Scientist: The target is a bacterial lactoylglutathione lyase: MRMLHTMLRVGDLQRSIDFYTRVLGMQLLRQSENPEYKYTLAFVGYGPESENTVLELTYNWGVEKYEIGTAFGHLALEVDDAYQACETIRAAGGKVSREAGPVKGGTTIIAFVEDPDGYKIELIQKHSSKGGL

The starting minibinder is: QKKKLTFSIILKLVKEVLKELGLKRSDYNVLISKEAPGRKLKPNSIYIEIKRKGISIAEEIDKKMSEKALKKILRKIFKALQ

Modelled complex:
Amino acid sequence: MRMLHTMLRVGDLQRSIDFYTRVLGMQLLRQSENPEYKYTLAFVGYGPESENTVLELTYNWGVEKYEIGTAFGHLALEVDDAYQACETIRAAGGKVSREAGPVKGGTTIIAFVEDPDGYKIELIQKHSSKGGL
Amino acid sequence: QKKKLTFSIILKLVKEVLKELGLKRSDYNVLISKEAPGRKLKPNSIYIEIKRKGISIAEEIDKKMSEKALKKILRKIFKALQ
């Protein structure tokens, strides 16, 4: 068994595709439209769906806003440079909710950002942990 | 190489061909993928599957194909699904 994807409902599909691809460096892997049930799916990720867990972006036609609630935590992405990633995201109109910096009590560099619908994303800097968190 | 087919361009061309043929978009499920079920795509290829009333037609296309050439393939697919 393997995890295929996590699904997020989004209010503007192209806005979300652009964020995950152009800003976060993912690829658009698959897109399908189902007019009978009035939804469009886009699958984004860093490699082929056959070998990688990916993100499903679900657009229900005409639904622009969702209540995320309190139970959703975040997705986590590994990045080469969390400081640069935050600047790139901010310059693209994204929200940085925790600036890049070391975790308390450790060396791991993390940041928190939000996608266009408010889904929280943790950025974890590659190779920044030195036997800590 | 100023012209590569993207998923966005392919969907636009699908809509244009449907309009040209007088067909309703709501009658067709359209899937575009970098992978095909049960086989590898050639490098720089895209898998397109169009379904109507339980019948699917699929094509593997080159990203560097002209828009005109893709529209010709799409017309053939939609006519075959009639």
């Amino acid at each position: 068994m393997r995890m295929l994807h996590t699904m997020l409902r989004v209010g503007d599909l192209q806005r979300s595709i652009d964020f995950y691809t152009r800003v976060l460096g993912m690829q658009l892997l698959r897109q399908s439209e189902n007019p009978e049930y009035k939804y469009t799916l886009a699958f984004v990720g860093y490699g082929p769906e056959s070998e990688n867990t990916v993100l499903e972006l679900t657009y229900n036609w005409g639904v622009e806003k969702y209540e995320i609630g309190t139970a959703f935590g975040h997705l986590a992405l590994e990045v080469d440079d969390a400081y640069q990633a935050c600047e790139t995201i901010r310059a693209a109109g994204g929200k940085v909710s925790r600036e890049a910096g070391p975790v308390k009590g450790g060396t791991t560099i993390i940041a928190f950002v939000e996608d266009p619908d408010g889904y929280k994303i943790e950025l974890i800097q590659k190779h920044s942990s030195k036997g800590g968190l | 190489q100023k012209k590569k087919l993207t998923f966005s361009i392919i969907l636009k061309l699908v809509k244009e061909v449907l309009k040209e043929l007088g067909l309703k978009r709501s009658d067709y499920n359209v899937l575009i993928s970098k992978e095909a079920p049960g086989r590898k795509l050639k490098p720089n290829s895209i898998y397109i599957e169009i379904k109507r009333k339980g019948i699917s037609i699929a094509e593997e296309i080159d990203k560097k194909m002209s828009e005109k050439a893709l529209k010709k393939i799409l017309r053939k697919i939609f006519k075959a699904l009639q």

All structures here are computed, and every binding effect is predicted rather than measured.

The first round is L31W/K34D. Binder Leu31 rests against target Arg30 and Ser32, while binder Lys34 hydrogen-bonds to target Gln27 and lies against Leu29, pairing with its backbone. Is predicted binding gained or reduced?

Colleague: Reduced, greatly, so the starting design remains the incumbent. No reliable bound arrangement emerges. Tryptophan may be too bulky, or aspartate may be unable to take over lysine's contacts.

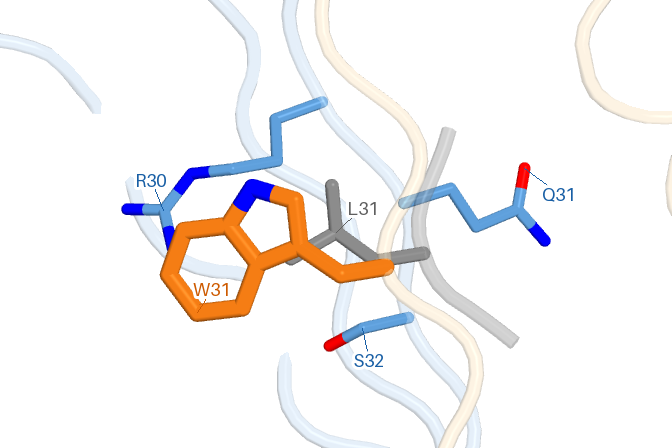
L31W beside target Arg30, Gln31 and Ser32, with the old side chain gray, the new one orange and target residues blue. The close-ups each come from a single predicted structure, whose polar contacts are dashed; some don't hold up in repeat predictions, and the text doesn't count them.

Scientist: Binder Phe7, on the first helix, covers target Leu28 through Gln31, and binder Ile32 pairs backbones with target Gln31. Could you check whether F7Y/I32A gives the target a stronger predicted partner?

Colleague: No, a far weaker one, with no dependable placement. Burying tyrosine's hydroxyl could be costly, and alanine might leave the binder's strand poorly supported.

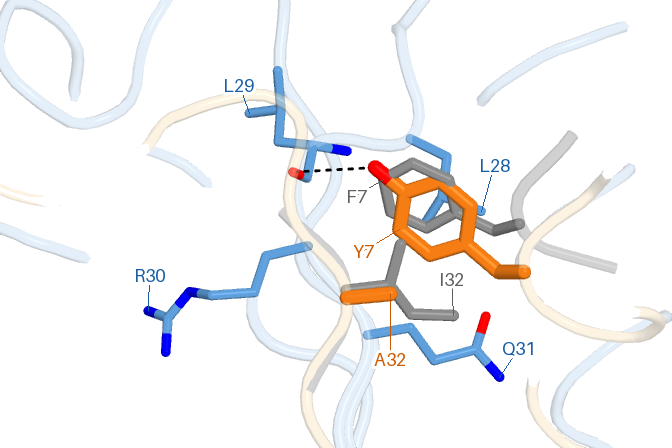
F7Y/I32A with target Leu28, Leu29, Arg30 and Gln31.

Scientist: What's the predicted verdict on L11H/E35W? Binder Leu11 grazes target Gln31. Binder Glu35 touches target Pro48 and hydrogen-bonds to Ser50 and the backbone of Glu49 and Ser50, despite Glu49's like charge.

Colleague: Unfavorable: much weaker binding is expected, and the complex is uncertain. Tryptophan cannot accept hydrogen bonds as glutamate does, and histidine may disturb the helix's packing.

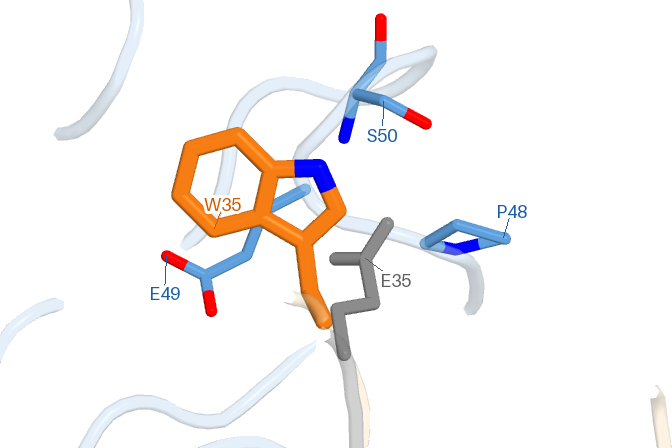
E35W beside target Pro48, Glu49 and Ser50.

Scientist: N29S/E35K changes that same glutamate and binder Asn29, which leans on target Asn34. True or false: it is predicted to favor binding.

Colleague: False; it would strongly disfavor it. With no trustworthy complex to inspect, I can only suggest that lysine's attraction to target Glu49 fails to make up for the original contacts.

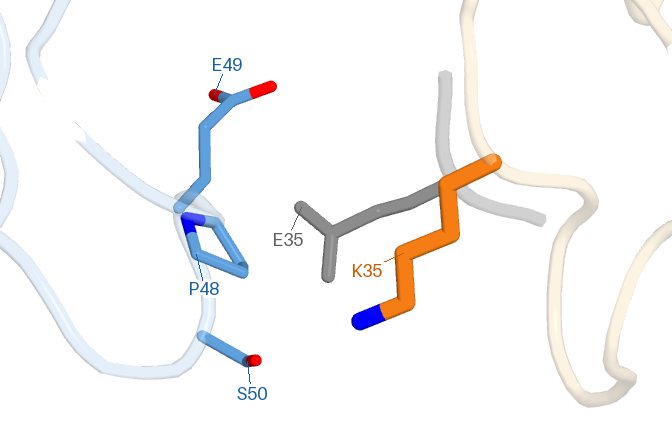
E35K with target Pro48, Glu49 and Ser50.

Scientist: Binder Arg25 forms a salt bridge with target Glu33, and binder Leu31 sits against target Arg30 and Ser32. Is modelled binding gained or reduced with R25Y/L31E?

Colleague: Gained, and this becomes the incumbent. Binder Tyr25 hydrogen-bonds to target Glu33 and lies against both it and Pro35. Binder Glu31 forms a salt bridge with target Arg30 and a hydrogen bond with Ser32. An acid plausibly suits that positive, polar patch better than leucine, though either replacement could be responsible.

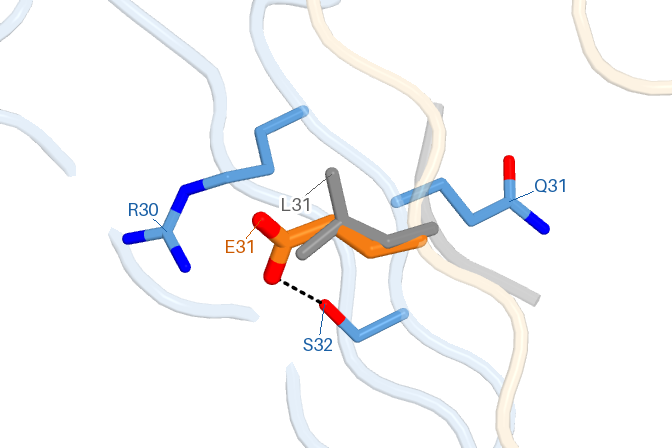
L31E beside target Arg30, Gln31 and Ser32.

Scientist: Y25K/E35T replaces that new tyrosine, on target Glu33 and Pro35, and the glutamate holding the target's Pro48 to Ser50 loop. Does it make a stronger predicted partner than the incumbent?

Colleague: No, a much weaker one. Binder Lys25 makes a salt bridge with target Glu33, but binder Thr35 has no lasting contact, and binder Glu31 now touches target Ser32 without hydrogen bonding. The new bridge apparently cannot offset the losses.

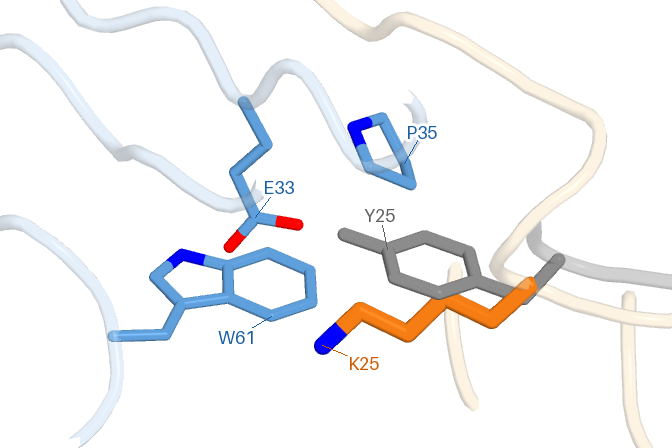
Y25K with target Glu33, Pro35 and Trp61.

Scientist: Binder Leu11 brushes target Gln31 and Glu33, while binder Glu31 bonds with target Arg30 and Ser32. What's the verdict on L11I/E31F?

Colleague: Unfavorable: far weaker predicted binding. Binder Ile11 settles against target Gln31, but binder Phe31 only rests on target Ser32. Losing the salt bridge and hydrogen bond is the likely cost.

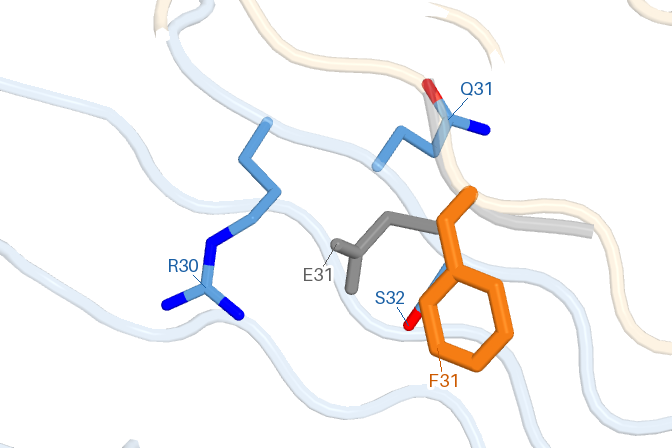
E31F beside target Arg30, Gln31 and Ser32.

Scientist: Binder Val30 pairs backbones with target Glu33, and binder Ser33 touches target Arg30. True or false: V30K/S33Q is expected to favor binding.

Colleague: False; it would disfavor it heavily. No convincing placement appears, so contacts offer no explanation. Perhaps the longer side chains crowd the paired strands.

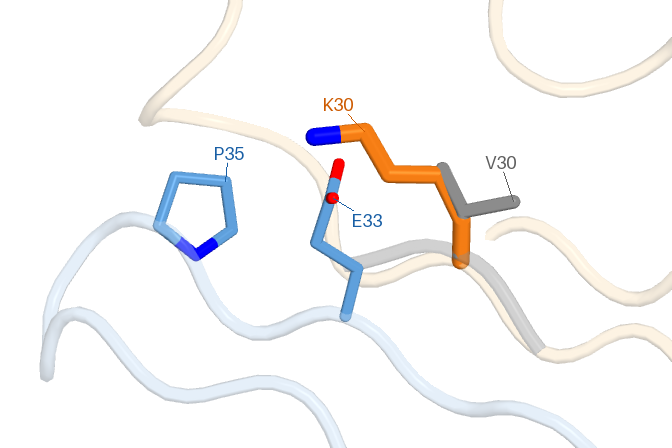
V30K with target Glu33 and Pro35.

Scientist: E31L/I32T changes the binder's salt-bridge partner for target Arg30 and its backbone partner for target Gln31. Is predicted binding gained or reduced?

Colleague: Reduced. Binder Thr32 keeps the backbone bond, and binder Leu31 again lies against target Arg30 and Ser32 without polar bonds. That supports a role for the acid, although threonine's polarity may also hurt.

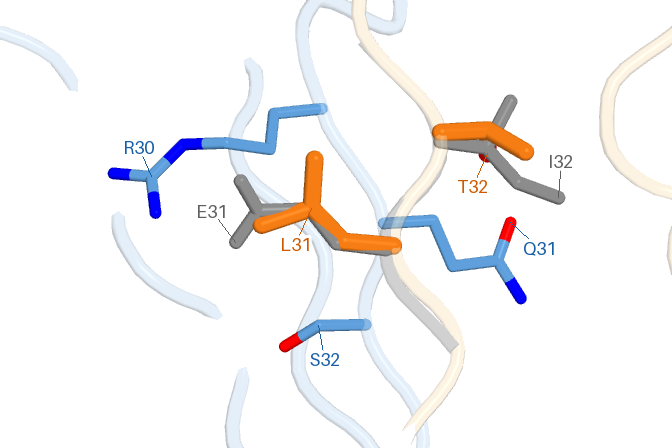
E31L/I32T beside target Arg30, Gln31 and Ser32.

Scientist: Binder Val30 and Ile32 make backbone hydrogen bonds to target Glu33 and Gln31, respectively. Could you check whether V30A/I32V gives a stronger partner?

Colleague: Yes, a stronger predicted partner, and the new incumbent. Both backbone bonds persist. Binder Val32 now nestles against target Gln31, and binder Glu31 against target Ser32, while binder Tyr25 loses its packing against target Glu33 but keeps the hydrogen bond. The smaller side chains may together let the strands fit more closely.

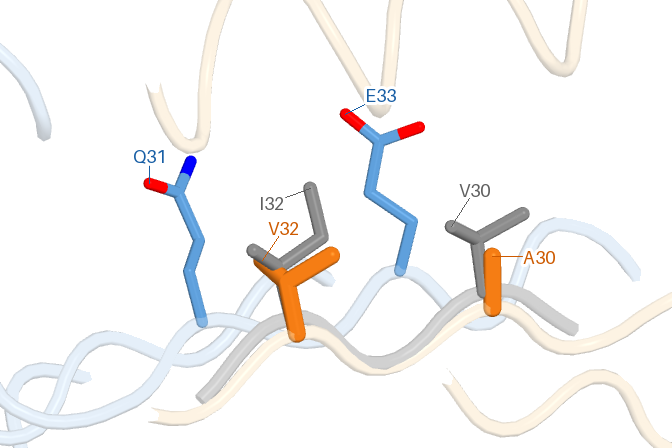
V30A/I32V with target Gln31 and Glu33.

Scientist: What's the verdict on N29T/S33F? Binder Asn29 contacts target Asn34, and binder Ser33 contacts target Arg30.

Colleague: Unfavorable: weaker computed binding. Binder Phe33 still meets target Arg30, and binder Ser26 reaches target Pro35, but binder Thr29 only skims target Glu33 and Asn34. Binder Glu35 also loses part of its hydrogen bonding to the target loop, perhaps displaced by the nearby ring.

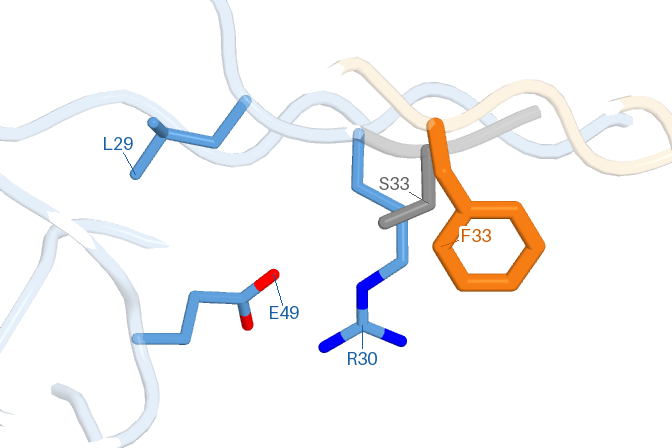
S33F beside target Leu29, Arg30 and Glu49.

Scientist: V32E/S33W replaces the binder's valine against target Gln31 and its serine against target Arg30. True or false: the prediction favors it over the incumbent.

Colleague: False; it would sharply disfavor binding. Binder Glu32 adds a hydrogen bond to target Gln31, and binder Trp33 lies on target Arg30. However, binder Phe7 leaves target Leu28, Leu29 and Arg30 for Ser32 and Glu33, probably sacrificing useful hydrophobic contact.

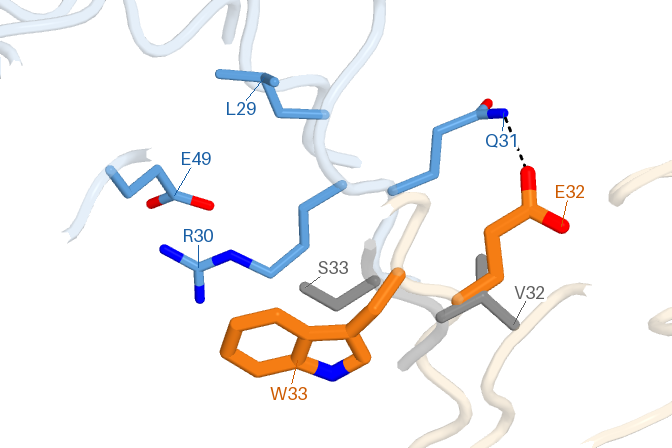
V32E/S33W with target Leu29, Arg30, Gln31 and Glu49.

Scientist: Binder Asn29 sits against target Asn34, and binder Glu35 holds the target loop. Is expected binding gained or reduced with N29D/E35T?

Colleague: Reduced, by a lot. Binder Asp29 only brushes target Glu33, Asn34 and Pro35, and binder Thr35 again finds no stable contact. Threonine is probably too short to reach the loop.

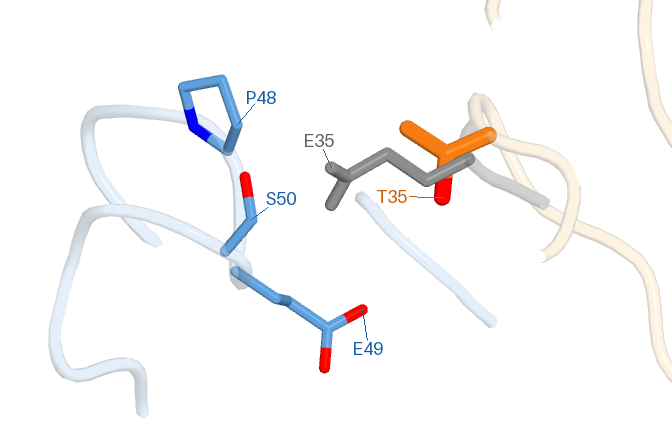
E35T beside target Pro48, Glu49 and Ser50.

Scientist: Binder Phe7 covers target Leu28, Leu29 and Arg30. Does F7I/E35N, changing it along with the loop-binding glutamate, give a stronger predicted partner?

Colleague: No, a weaker one. Binder Ile7 keeps the leucines but misses target Arg30, and binder Asn35 hydrogen-bonds only to target Glu49. Binder Lys34 trades its bond to target Gln27 for one to Leu28's backbone, and binder Val32 loses its packing against target Gln31. Both smaller residues seem to be only partial substitutes.

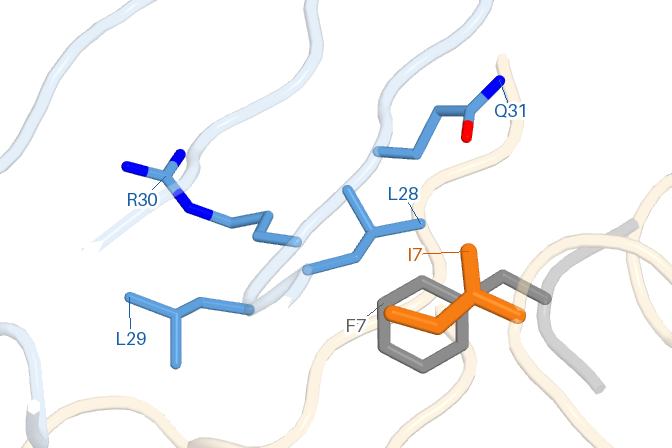
F7I with target Leu28, Leu29, Arg30 and Gln31.

Scientist: Binder Tyr28 lightly touches target Glu33 and Pro35, while binder Glu35 bonds to target Glu49 and Ser50. What's the verdict on Y28I/E35L?

Colleague: Unfavorable: much weaker modelled binding. Binder Ile28 stays just as peripheral, and binder Leu35 hardly reaches the loop. Leucine removes the charge repulsion but also the hydrogen bonds, which appear to matter more.

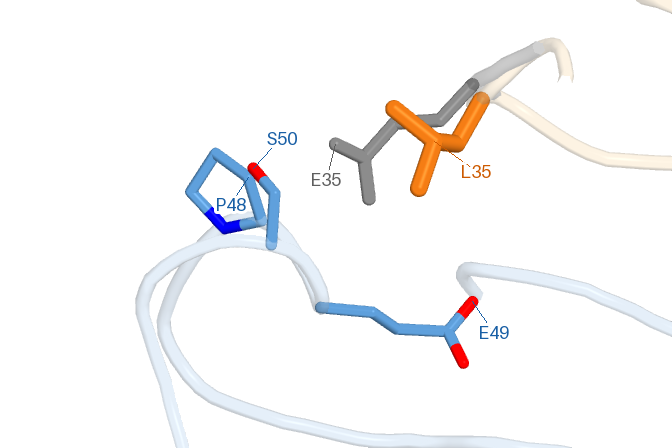
E35L beside target Pro48, Glu49 and Ser50.

Scientist: Binder Tyr25 engages target Glu33 and Pro35, and binder Val32 lies along target Gln31. True or false: Y25L/V32E is predicted to favor binding.

Colleague: False; it would greatly disfavor it, leaving no credible bound arrangement. Leucine lacks tyrosine's hydrogen-bonding hydroxyl, and a charge may be poorly tolerated at binder position 32.

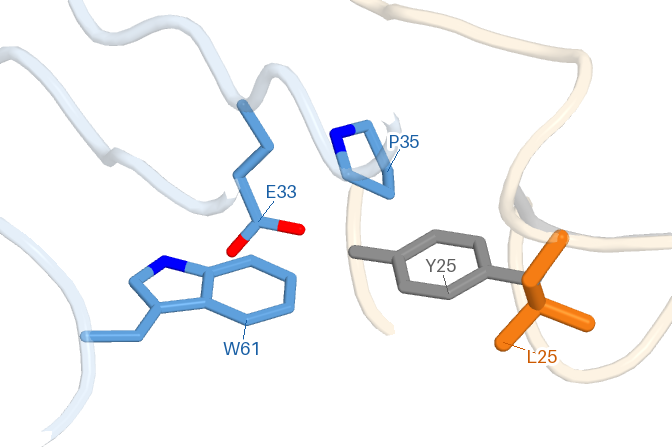
Y25L laid onto the incumbent's pose, with target Glu33, Pro35 and Trp61.

Scientist: In the incumbent, binder Leu11 rests against target Gln31 and Glu33, and binder Glu35 grips the target loop. Is predicted binding gained or reduced with L11Y/E35H?

Colleague: Reduced, steeply. Binder Tyr11 keeps leucine's contacts and adds hydrogen bonds to the backbone of both residues. But binder His35 retains only target Pro48, and binder Lys34 loses its bond to target Gln27. Those losses probably outweigh the additions.

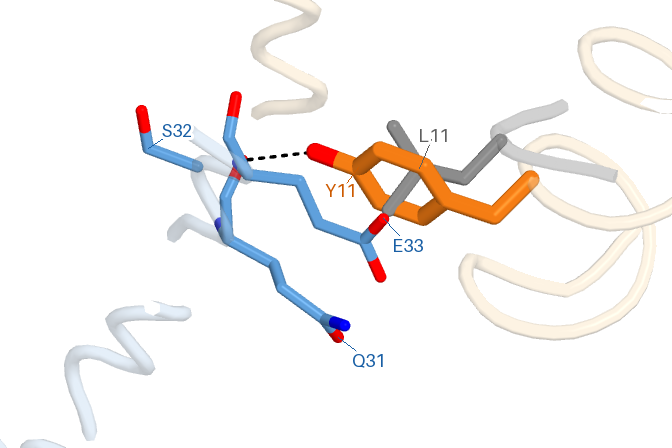
L11Y beside target Gln31, Ser32 and Glu33.

Scientist: Binder Phe7 lies across target Leu28 to Arg30, and binder Ala30 pairs backbones with target Glu33. Could you check whether F7W/A30K gives a stronger partner?

Colleague: No, a far weaker one is predicted. Binder Trp7 extends its coverage to target Gln31, and binder Lys30 keeps the backbone bond. Yet binder Leu11 loses its packing against target Glu33, as does binder Val32 against target Gln31. The added bulk may push these neighbors away.

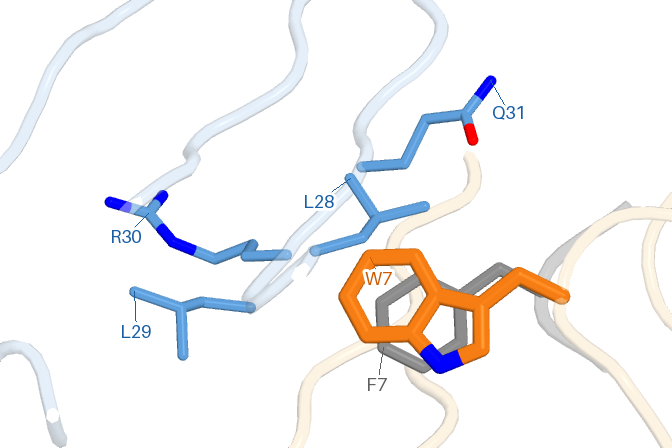
F7W with target Leu28, Leu29, Arg30 and Gln31.

Scientist: Which design comes out best overall?

Colleague: The one carrying R25Y/V30A/L31E/I32V, predicted to bind far better than the start: QKKKLTFSIILKLVKEVLKELGLKYSDYNAEVSKEAPGRKLKPNSIYIEIKRKGISIAEEIDKKMSEKALKKILRKIFKALQ

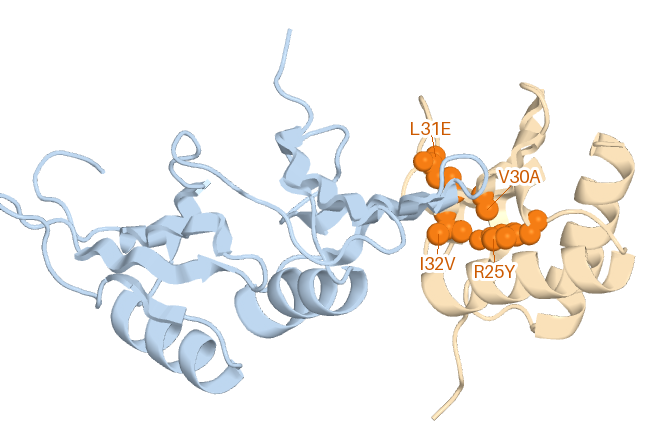
The whole final complex, with the target pale blue, the binder pale orange and side chains differing from the start as orange spheres.

Scientist: So what does this target want from a binder?

Colleague: The predictions favor backbone pairing, with binder positions 30, 32 and 34 bonded to target Glu33, Gln31 and Leu29. Along that stretch they prefer compact binder side chains, Ala30, Val32 and Ser33, with an acid at 31 facing target Arg30.

At one end, they favor binder Tyr25, offering a hydrogen bond to target Glu33 and a ring to Pro35, and binder Asn29 against target Asn34. At the other, binder Lys34 reaches target Gln27, and binder Glu35 hydrogen-bonds to the target's Glu49 and Ser50. From the helix, the binder's hydrophobic Phe7 and Leu11 cover the target strand.

Replacements always come in pairs here, so each single-position preference is an inference. Still, the predictions argue against bulk at binder positions 30 and 33, a hydrophobic residue at 31 and an acid at 32. Most consistently, they favor keeping binder Glu35: despite the like charge beside it, every design that replaces it is predicted to bind more weakly.